# Fitting a minibinder to a winged helix-turn-helix regulator

How do you cover a greasy surface that has charges all along its edge? That is the problem posed by our target, a winged helix-turn-helix transcriptional regulator from Hyphomicrobiales. Its helices present leucines, isoleucines and aromatic rings right beside arginine, lysine and glutamate. A binder has to shield the first group from water without leaving the second buried and unpaired.

Here is the target: MIPNDIFKALADPTRRAIFEKLASGSMNAVTLRQGMEISQPAMSQHLSVLRNAKLVREERQGRFVNYEVDPEGLALIAEWLAKYRAYWPARIDALKSLLRDMDQ

And here is our starting minibinder, 93 residues long: SIVDGLSKEQKEMITIFAGFVVLRLVREYLLSGGDEKILKNILDIADEIVKTGSKTAIALLRATINYYKALNPDDPNYKKVARKLKKILKKAQ

This is the structural model for those sequences.
């Protein structure tokens, strides 16, 4: 799997907000939509994009569907980054400096 | 500076990328048997992530703790990095 799908899924602010909520606990789509100004069809599409990127997964409880963070997406990113091990010492220092320089 | 040329969304995506770097480094820390140089890098990056205020990257740090708990619940090195990450995450509250 190409991690590009994961970064594309999180480039959208609405999908980031969905991920943030699910990182705090699993919930169904109705609960997830609370406090968000999006339609049910829009939520369904955002969840589909996140699910296809393996960032969230469905957990069925009878006829109800809950969503949760999917560990498979996290595993794929960790393995993809492992391919670039030779670059990491210099890249880690550069990343620290970049984060320090960015306004918050 | 180079930071002045970055949009808000570009800064956000860089910070999210940093969250994924922590996810990778925790794997390396555990596989190394607790290399303290790797641990320092994890904590330095996590601390910078919290300072940015990025909710998504902070959520990714929480997801990282849970992911490695499922894989390594009894590993003393997991327990150590998880405890230290949780302490950093309390600063985000």
């Amino acid at each position: 799997m190409i991690p590009n799908d994961i970064f594309k899924a999180l480039a959208d602010p609405t999908r980031r907000a969905i991920f943030e909520k699910l990182a705090s606990g699993s919930m169904n789509a109705v609960t997830l939509r609370q406090g968000m100004e999006i339609s049910q069809p829009a939520m369904s599409q955002h969840l589909s994009v996140l699910r296809n990127a393996k960032l969230v997964r469905e957990e069925r409880q009878g006829r109800f569907v809950n969503y949760e963070v999917d560990p498979e997406g996290l595993a794929l990113i960790a393995e993809w980054l492992a391919k670039y091990r030779a670059y990491w010492p210099a890249r880690i220092d550069a990343l620290k400096s970049l984060l320090r320089d960015m306004d918050q | 500076s180079i930071v002045d040329g970055l949009s808000k969304e570009q800064k956000e995506m860089i910070t999210i990328f940093a969250g994924f770097v922590v996810l990778r480094l925790v794997r390396e820390y555990l596989l190394s048997g607790g290399d303290e140089k790797i641990l320092k890098n994890i904590l330095d990056i996590a601390d910078e992530i919290v300072k940015t205020g990025s909710k998504t990257a902070i959520a990714l740090l929480r997801a990282t703790i849970n992911y490695y708990k499922a894989l390594n619940p009894d590993d003393p090195n997991y327990k150590k990095v998880a405890r230290k990450l949780k302490k950093i995450l309390k600063k985000a509250q």

Every structure and binding outcome you will meet is computed rather than measured. Each candidate is made from the current lead and compared with it, and the starting design is our first lead.

## D44E

With D44E, the binder may well hold the target much as before, the prediction says. Asp44, on the binder's second helix, lies against target Lys96 and forms a salt bridge with it. Glutamate, one carbon longer, does both as well. We keep the current lead.

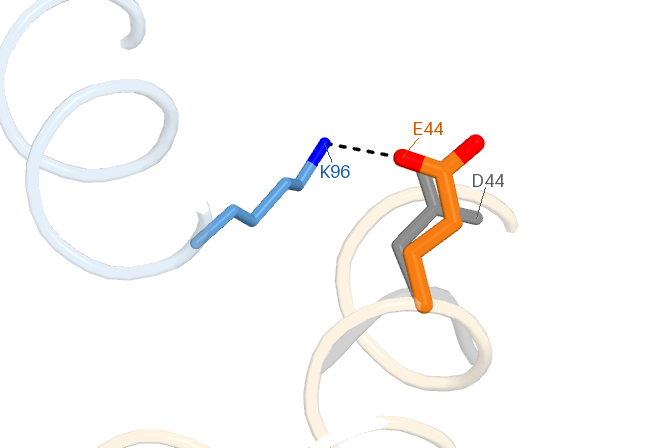
D44E beside target Lys96, with the old side chain in gray, the new one in orange and the target's residues in blue. Only one of the repeated predictions is pictured each time, with dashes for its possible hydrogen bonds; the text goes by what most predictions agree on, which may be fewer bonds.

## A59L

If the binder takes on A59L, its predicted engagement with the target is badly impaired. Ala59, on the binder's third helix, nestles against target Phe19 and Glu20. Leucine trades Phe19 for target Ala23, while binder Lys55 and Thr56 stop packing against Glu20 and binder Leu23 loses target Ile77. The extra bulk probably wedges the surfaces apart, so alanine stays.

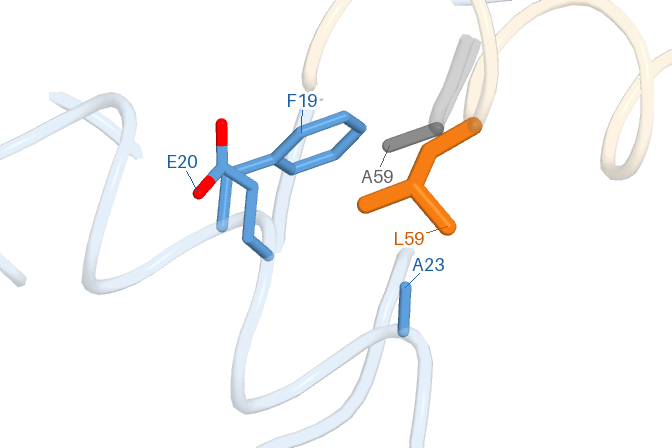
A59L with target Phe19, Glu20 and Ala23.

## T56W

The T56W mutation severely compromises computed affinity. Binder Thr56 touches target Arg16 and Glu20, hydrogen bonding to the glutamate through both backbone and side chain. Tryptophan keeps the backbone bond and even reaches target Leu10 and Phe19, but the side-chain bond goes. Binder Glu12 also loses its salt bridge to Arg16, and binder Met13 loses target Phe7. The added surface apparently cannot pay for that disruption, and we drop the candidate.

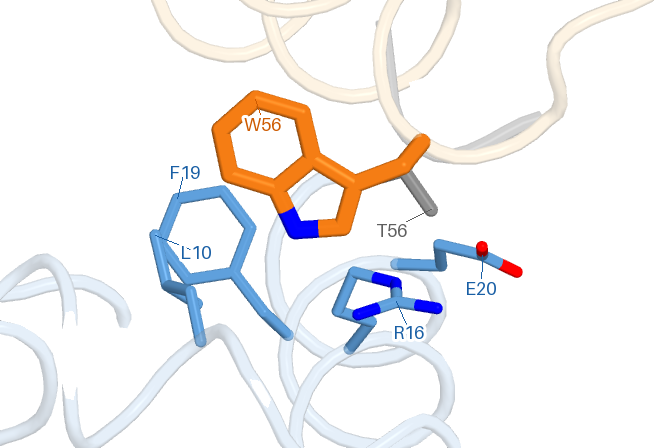
T56W among target Leu10, Arg16, Phe19 and Glu20.

## T56D

When you put T56D into the binder, predicted affinity falls steeply. This candidate cannot be placed reliably on the target, so we have no new contacts to read. We can only infer that a carboxylate, replacing the hydroxyl that bonded to target Glu20, repels that glutamate. Threonine stays.

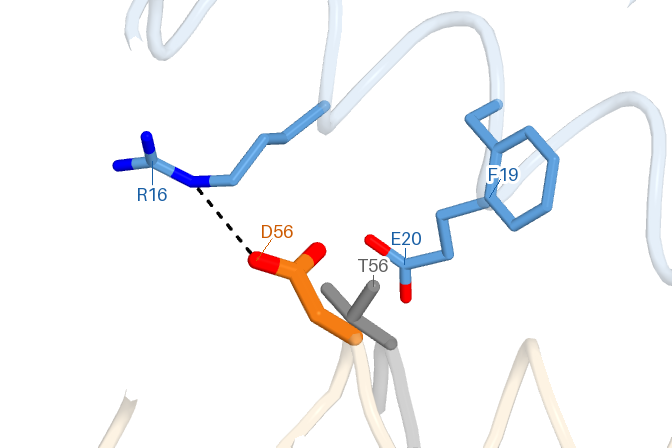
T56D with target Arg16, Phe19 and Glu20.

## T56V

Should T56V be made, recognition of the target is expected to deteriorate sharply. This is an instructive comparison, because valine has nearly the shape of threonine, with a methyl in place of the hydroxyl. It still touches target Arg16 but loses all contact with target Glu20. That suggests the hydroxyl itself matters, and the current lead stands.

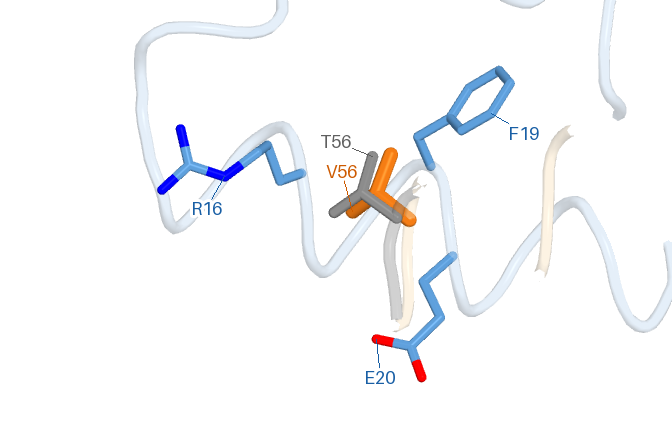
T56V near target Arg16, Phe19 and Glu20.

## I45R

With I45R, the modelled binder holds the target far less avidly. Ile45, on the binder's second helix, rests on target Ile92 and Lys96. Arginine gives up Ile92 and brings its positive charge close to target Lys96 and Arg100, where repulsion is likely. Binder Leu25 and Asn41 also lose Ile92, and binder Ile14 loses target Met102, although binder Phe17 picks up target Leu95. We keep isoleucine.

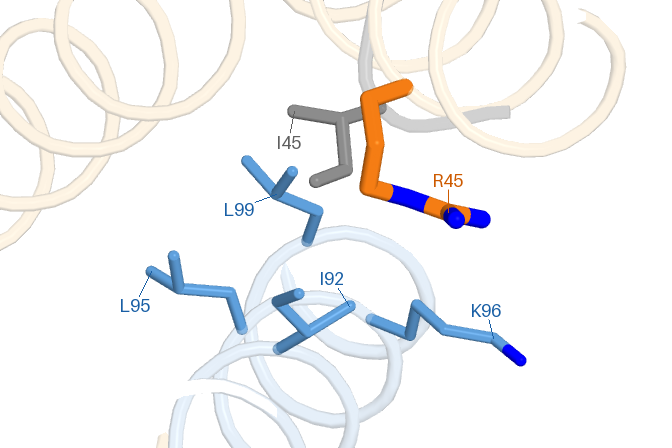
I45R with target Ile92, Leu95, Lys96 and Leu99.

## A18N

If the binder takes on A18N, its engagement is predicted to be impaired. Ala18, on the binder's first helix, sits against target Leu95 and Leu99. Asparagine touches the same pair, so the contacts alone don't explain the loss. Plausibly, a polar amide pays a price for leaving water to lie among leucines. We leave this change behind.

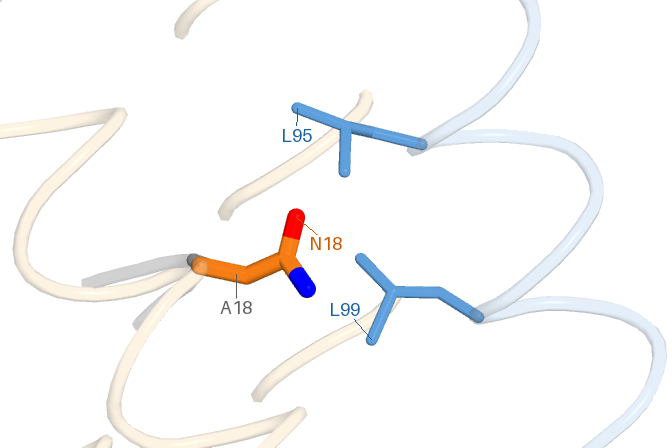
A18N beside target Leu95 and Leu99.

## F20I

The F20I mutation costs a great deal of predicted affinity. The ring of binder Phe20 spans target Ile6, Phe7, Leu10 and Ile77, whereas isoleucine reaches only Phe7 and Ile77. Binder Ile16 and Thr56 now touch Leu10, and Thr56 stops packing against target Glu20. Being hydrophobic seems insufficient here without the ring's breadth, so phenylalanine remains.

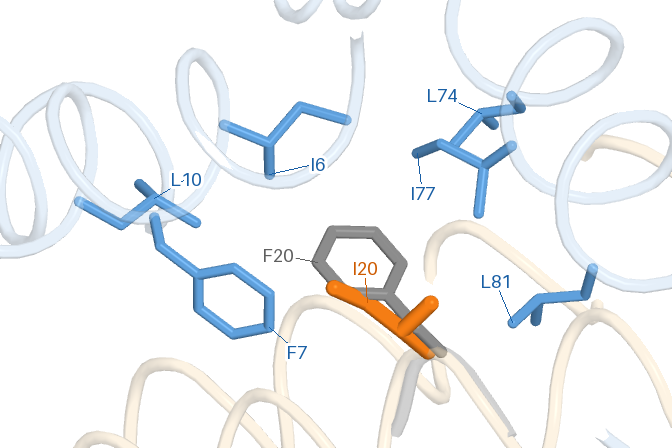
F20I among target Ile6, Phe7, Leu10, Leu74, Ile77 and Leu81.

## T56Y

When you put T56Y into the binder, computed affinity drops a long way, and no trustworthy arrangement of the complex emerges. Tyrosine does have a hydroxyl, but at the far end of a large ring, where it presumably cannot reproduce threonine's short reach to target Glu20. The current lead is unchanged.

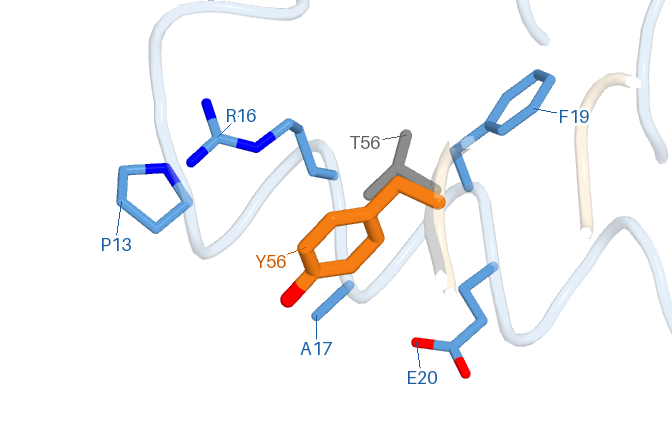
T56Y with target Pro13, Arg16, Ala17, Phe19 and Glu20.

## V3I

Should V3I be made, recognition is expected to continue essentially unaltered. Val3 lies in a loop near the binder's amino terminus, against target Asp101 and Met102. Isoleucine meets the same partners, and its extra carbon finds no new one. We stay with valine.

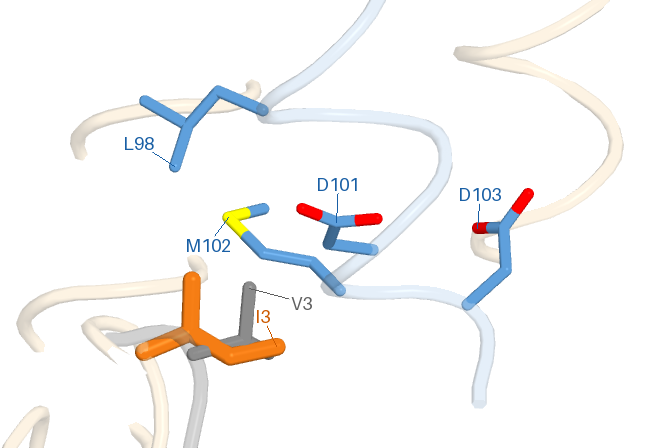
V3I near target Leu98, Asp101, Met102 and Asp103.

## L60G

With L60G, the binder is predicted to bind about as well as before. Leu60, on the binder's third helix, only grazes target Phe19 and Leu74. Glycine still brushes Phe19, though binder Phe20 loses target Leu10. The leucine seems to add little to the interface, but removing it brings no gain, so it stays.

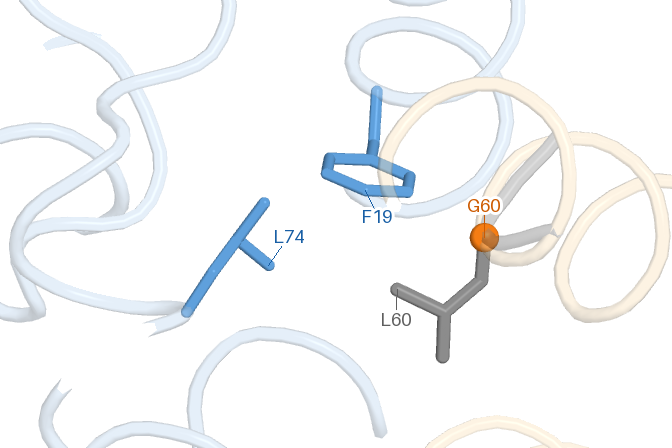
L60G with target Phe19 and Leu74.

## E28K

If the binder takes on E28K, its modelled engagement weakens. Glu28, on the binder's first helix, forms a salt bridge with target Arg85. Lysine reverses the charge and finds no lasting partner on the target. The broken ion pair is the likely cost, and we keep glutamate.

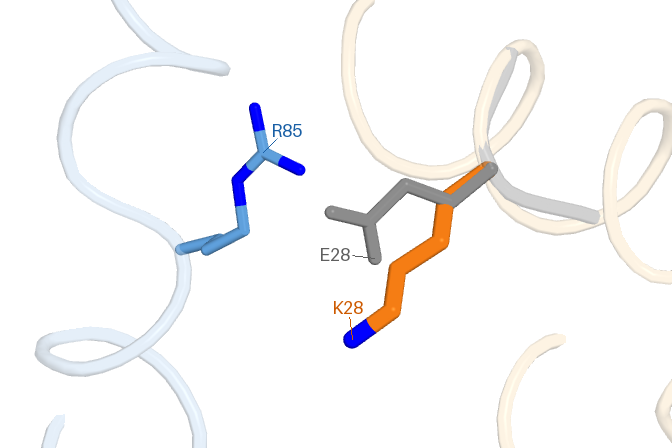
E28K and target Arg85.

## L23K

The L23K mutation heavily compromises predicted affinity. Leu23, on the binder's first helix, covers target Leu74 and Ile77. With lysine, the complex is too uncertain to describe, but a charged amine would be a poor match for that hydrocarbon patch. We set the candidate aside.

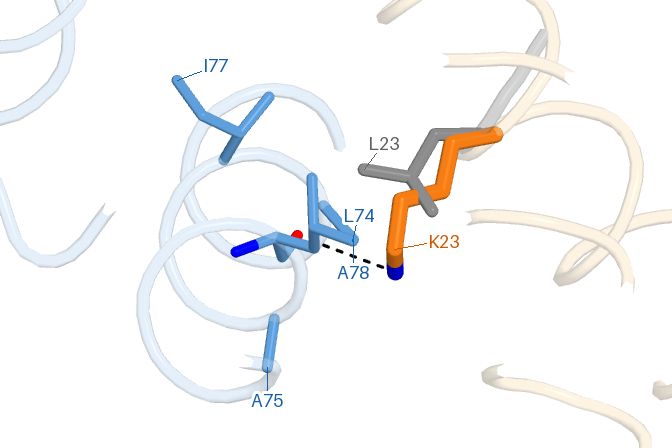
L23K with target Leu74, Ala75, Ile77 and Ala78.

## T56H

When you put T56H into the binder, expected affinity falls sharply, and again there is no dependable structure to inspect. Histidine can donate a hydrogen bond, but its ring may not fit where threonine meets target Glu20. Taken together, these substitutions suggest a need for both small size and a well-placed donor. Threonine remains.

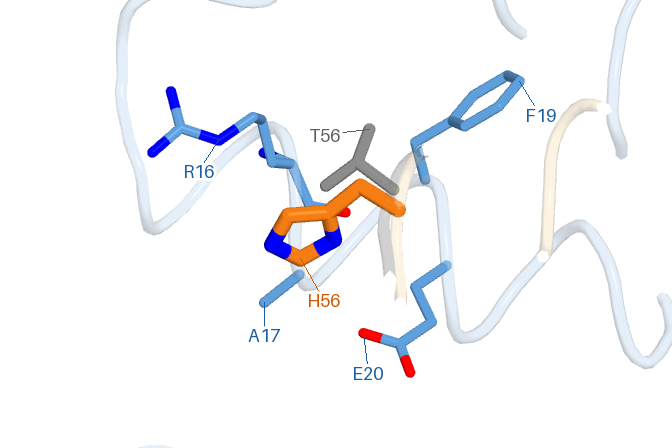
T56H near target Arg16, Ala17, Phe19 and Glu20.

## L23Q

Should L23Q be made, recognition is predicted to deteriorate greatly. Glutamine keeps leucine's contact with target Leu74 but loses target Ile77, and binder Tyr67 slips off target Ala75. Since glutamine is neutral, lysine's charge was probably only part of the story: this patch appears to disfavor polar side chains more generally. Leucine stays.

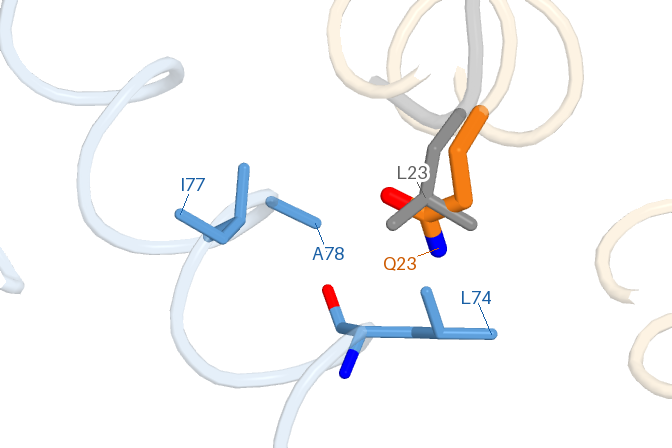
L23Q with target Leu74, Ile77 and Ala78.

## N41F

With N41F, the binder may well bind more avidly, according to the prediction. Asn41, on the binder's second helix, touches target Ile92 and Lys96 and hydrogen bonds to the lysine. Phenylalanine gives up Lys96 and lies across target Pro89 and Ile92. Meanwhile binder Ile45 gains target Leu95 and Leu99, and binder Arg27 gains target Ala78.

Hydrophobic packing seems to outweigh the lost hydrogen bond, perhaps because water can serve the lysine equally well. This candidate becomes the current lead.

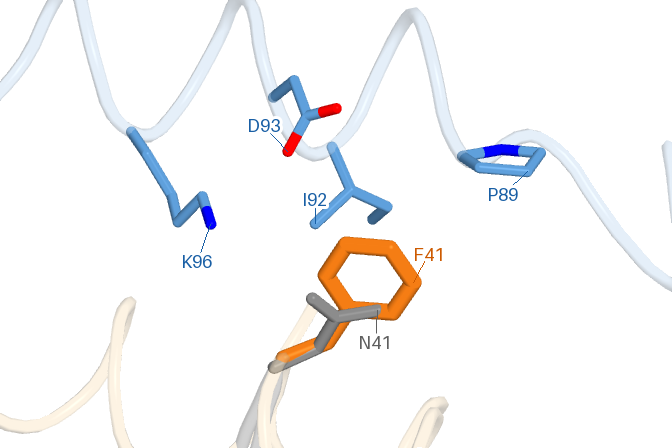
N41F among target Pro89, Ile92, Asp93 and Lys96.

## R24F

If the binder, now carrying N41F, takes on R24F, its predicted engagement is enhanced. In the current lead, Arg24 on the binder's first helix rests against target Leu81, Ala82 and Trp88. Phenylalanine keeps those partners and adds target Arg85. Binder Phe17 gains Trp88 and binder Glu28 now packs against Arg85, although binder Phe41 loses target Pro89 and binder Ile45 loses target Leu95 and Leu99.

A neutral ring probably suits this greasy patch, bordered by a target arginine, better than another positive charge does. We carry the change forward.

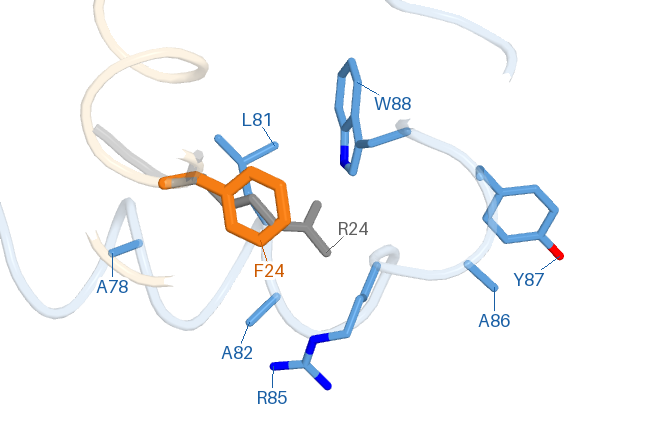
R24F with target Ala78, Leu81, Ala82, Arg85, Ala86, Tyr87 and Trp88.

## R24F/N41F in the whole complex

The best design overall is R24F/N41F. It is predicted to bind far better than the starting design, and its interface is modelled with confidence.

Here is its sequence: SIVDGLSKEQKEMITIFAGFVVLFLVREYLLSGGDEKILKFILDIADEIVKTGSKTAIALLRATINYYKALNPDDPNYKKVARKLKKILKKAQ

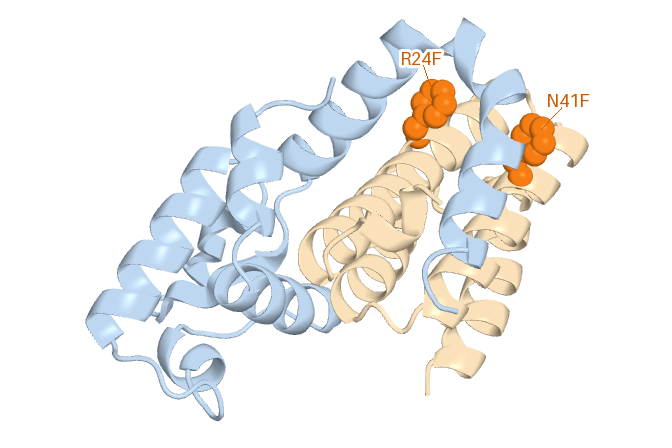
The whole complex, with the target in pale blue, the binder in pale orange and the R24F/N41F side chains as orange spheres.

## What this target wants from a binder

The predictions favor a broad hydrophobic face built around the binder's first helix. That means an aromatic ring at binder position 20 for target Ile6, Leu10 and Ile77, leucine at 23 for target Leu74 and Ile77, and a small nonpolar residue at 18. Phenylalanine at 24 covers target Leu81 and Trp88, while binder Phe41 and Ile45 meet target Ile92 from the second helix.

Around that face, they favor well-matched polar partners and a close fit: binder Thr56 hydrogen bonding to target Glu20, the small binder Ala59 beside it, and binder Glu28 opposite target Arg85. Binder positions 3, 44 and 60 tolerate the one change tried at each.

They disfavor polar side chains at binder positions 18 and 23, positive charge facing the target's lysine and arginines, extra bulk at binder positions 56 and 59, and the loss of the binder's threonine hydroxyl beside target Glu20.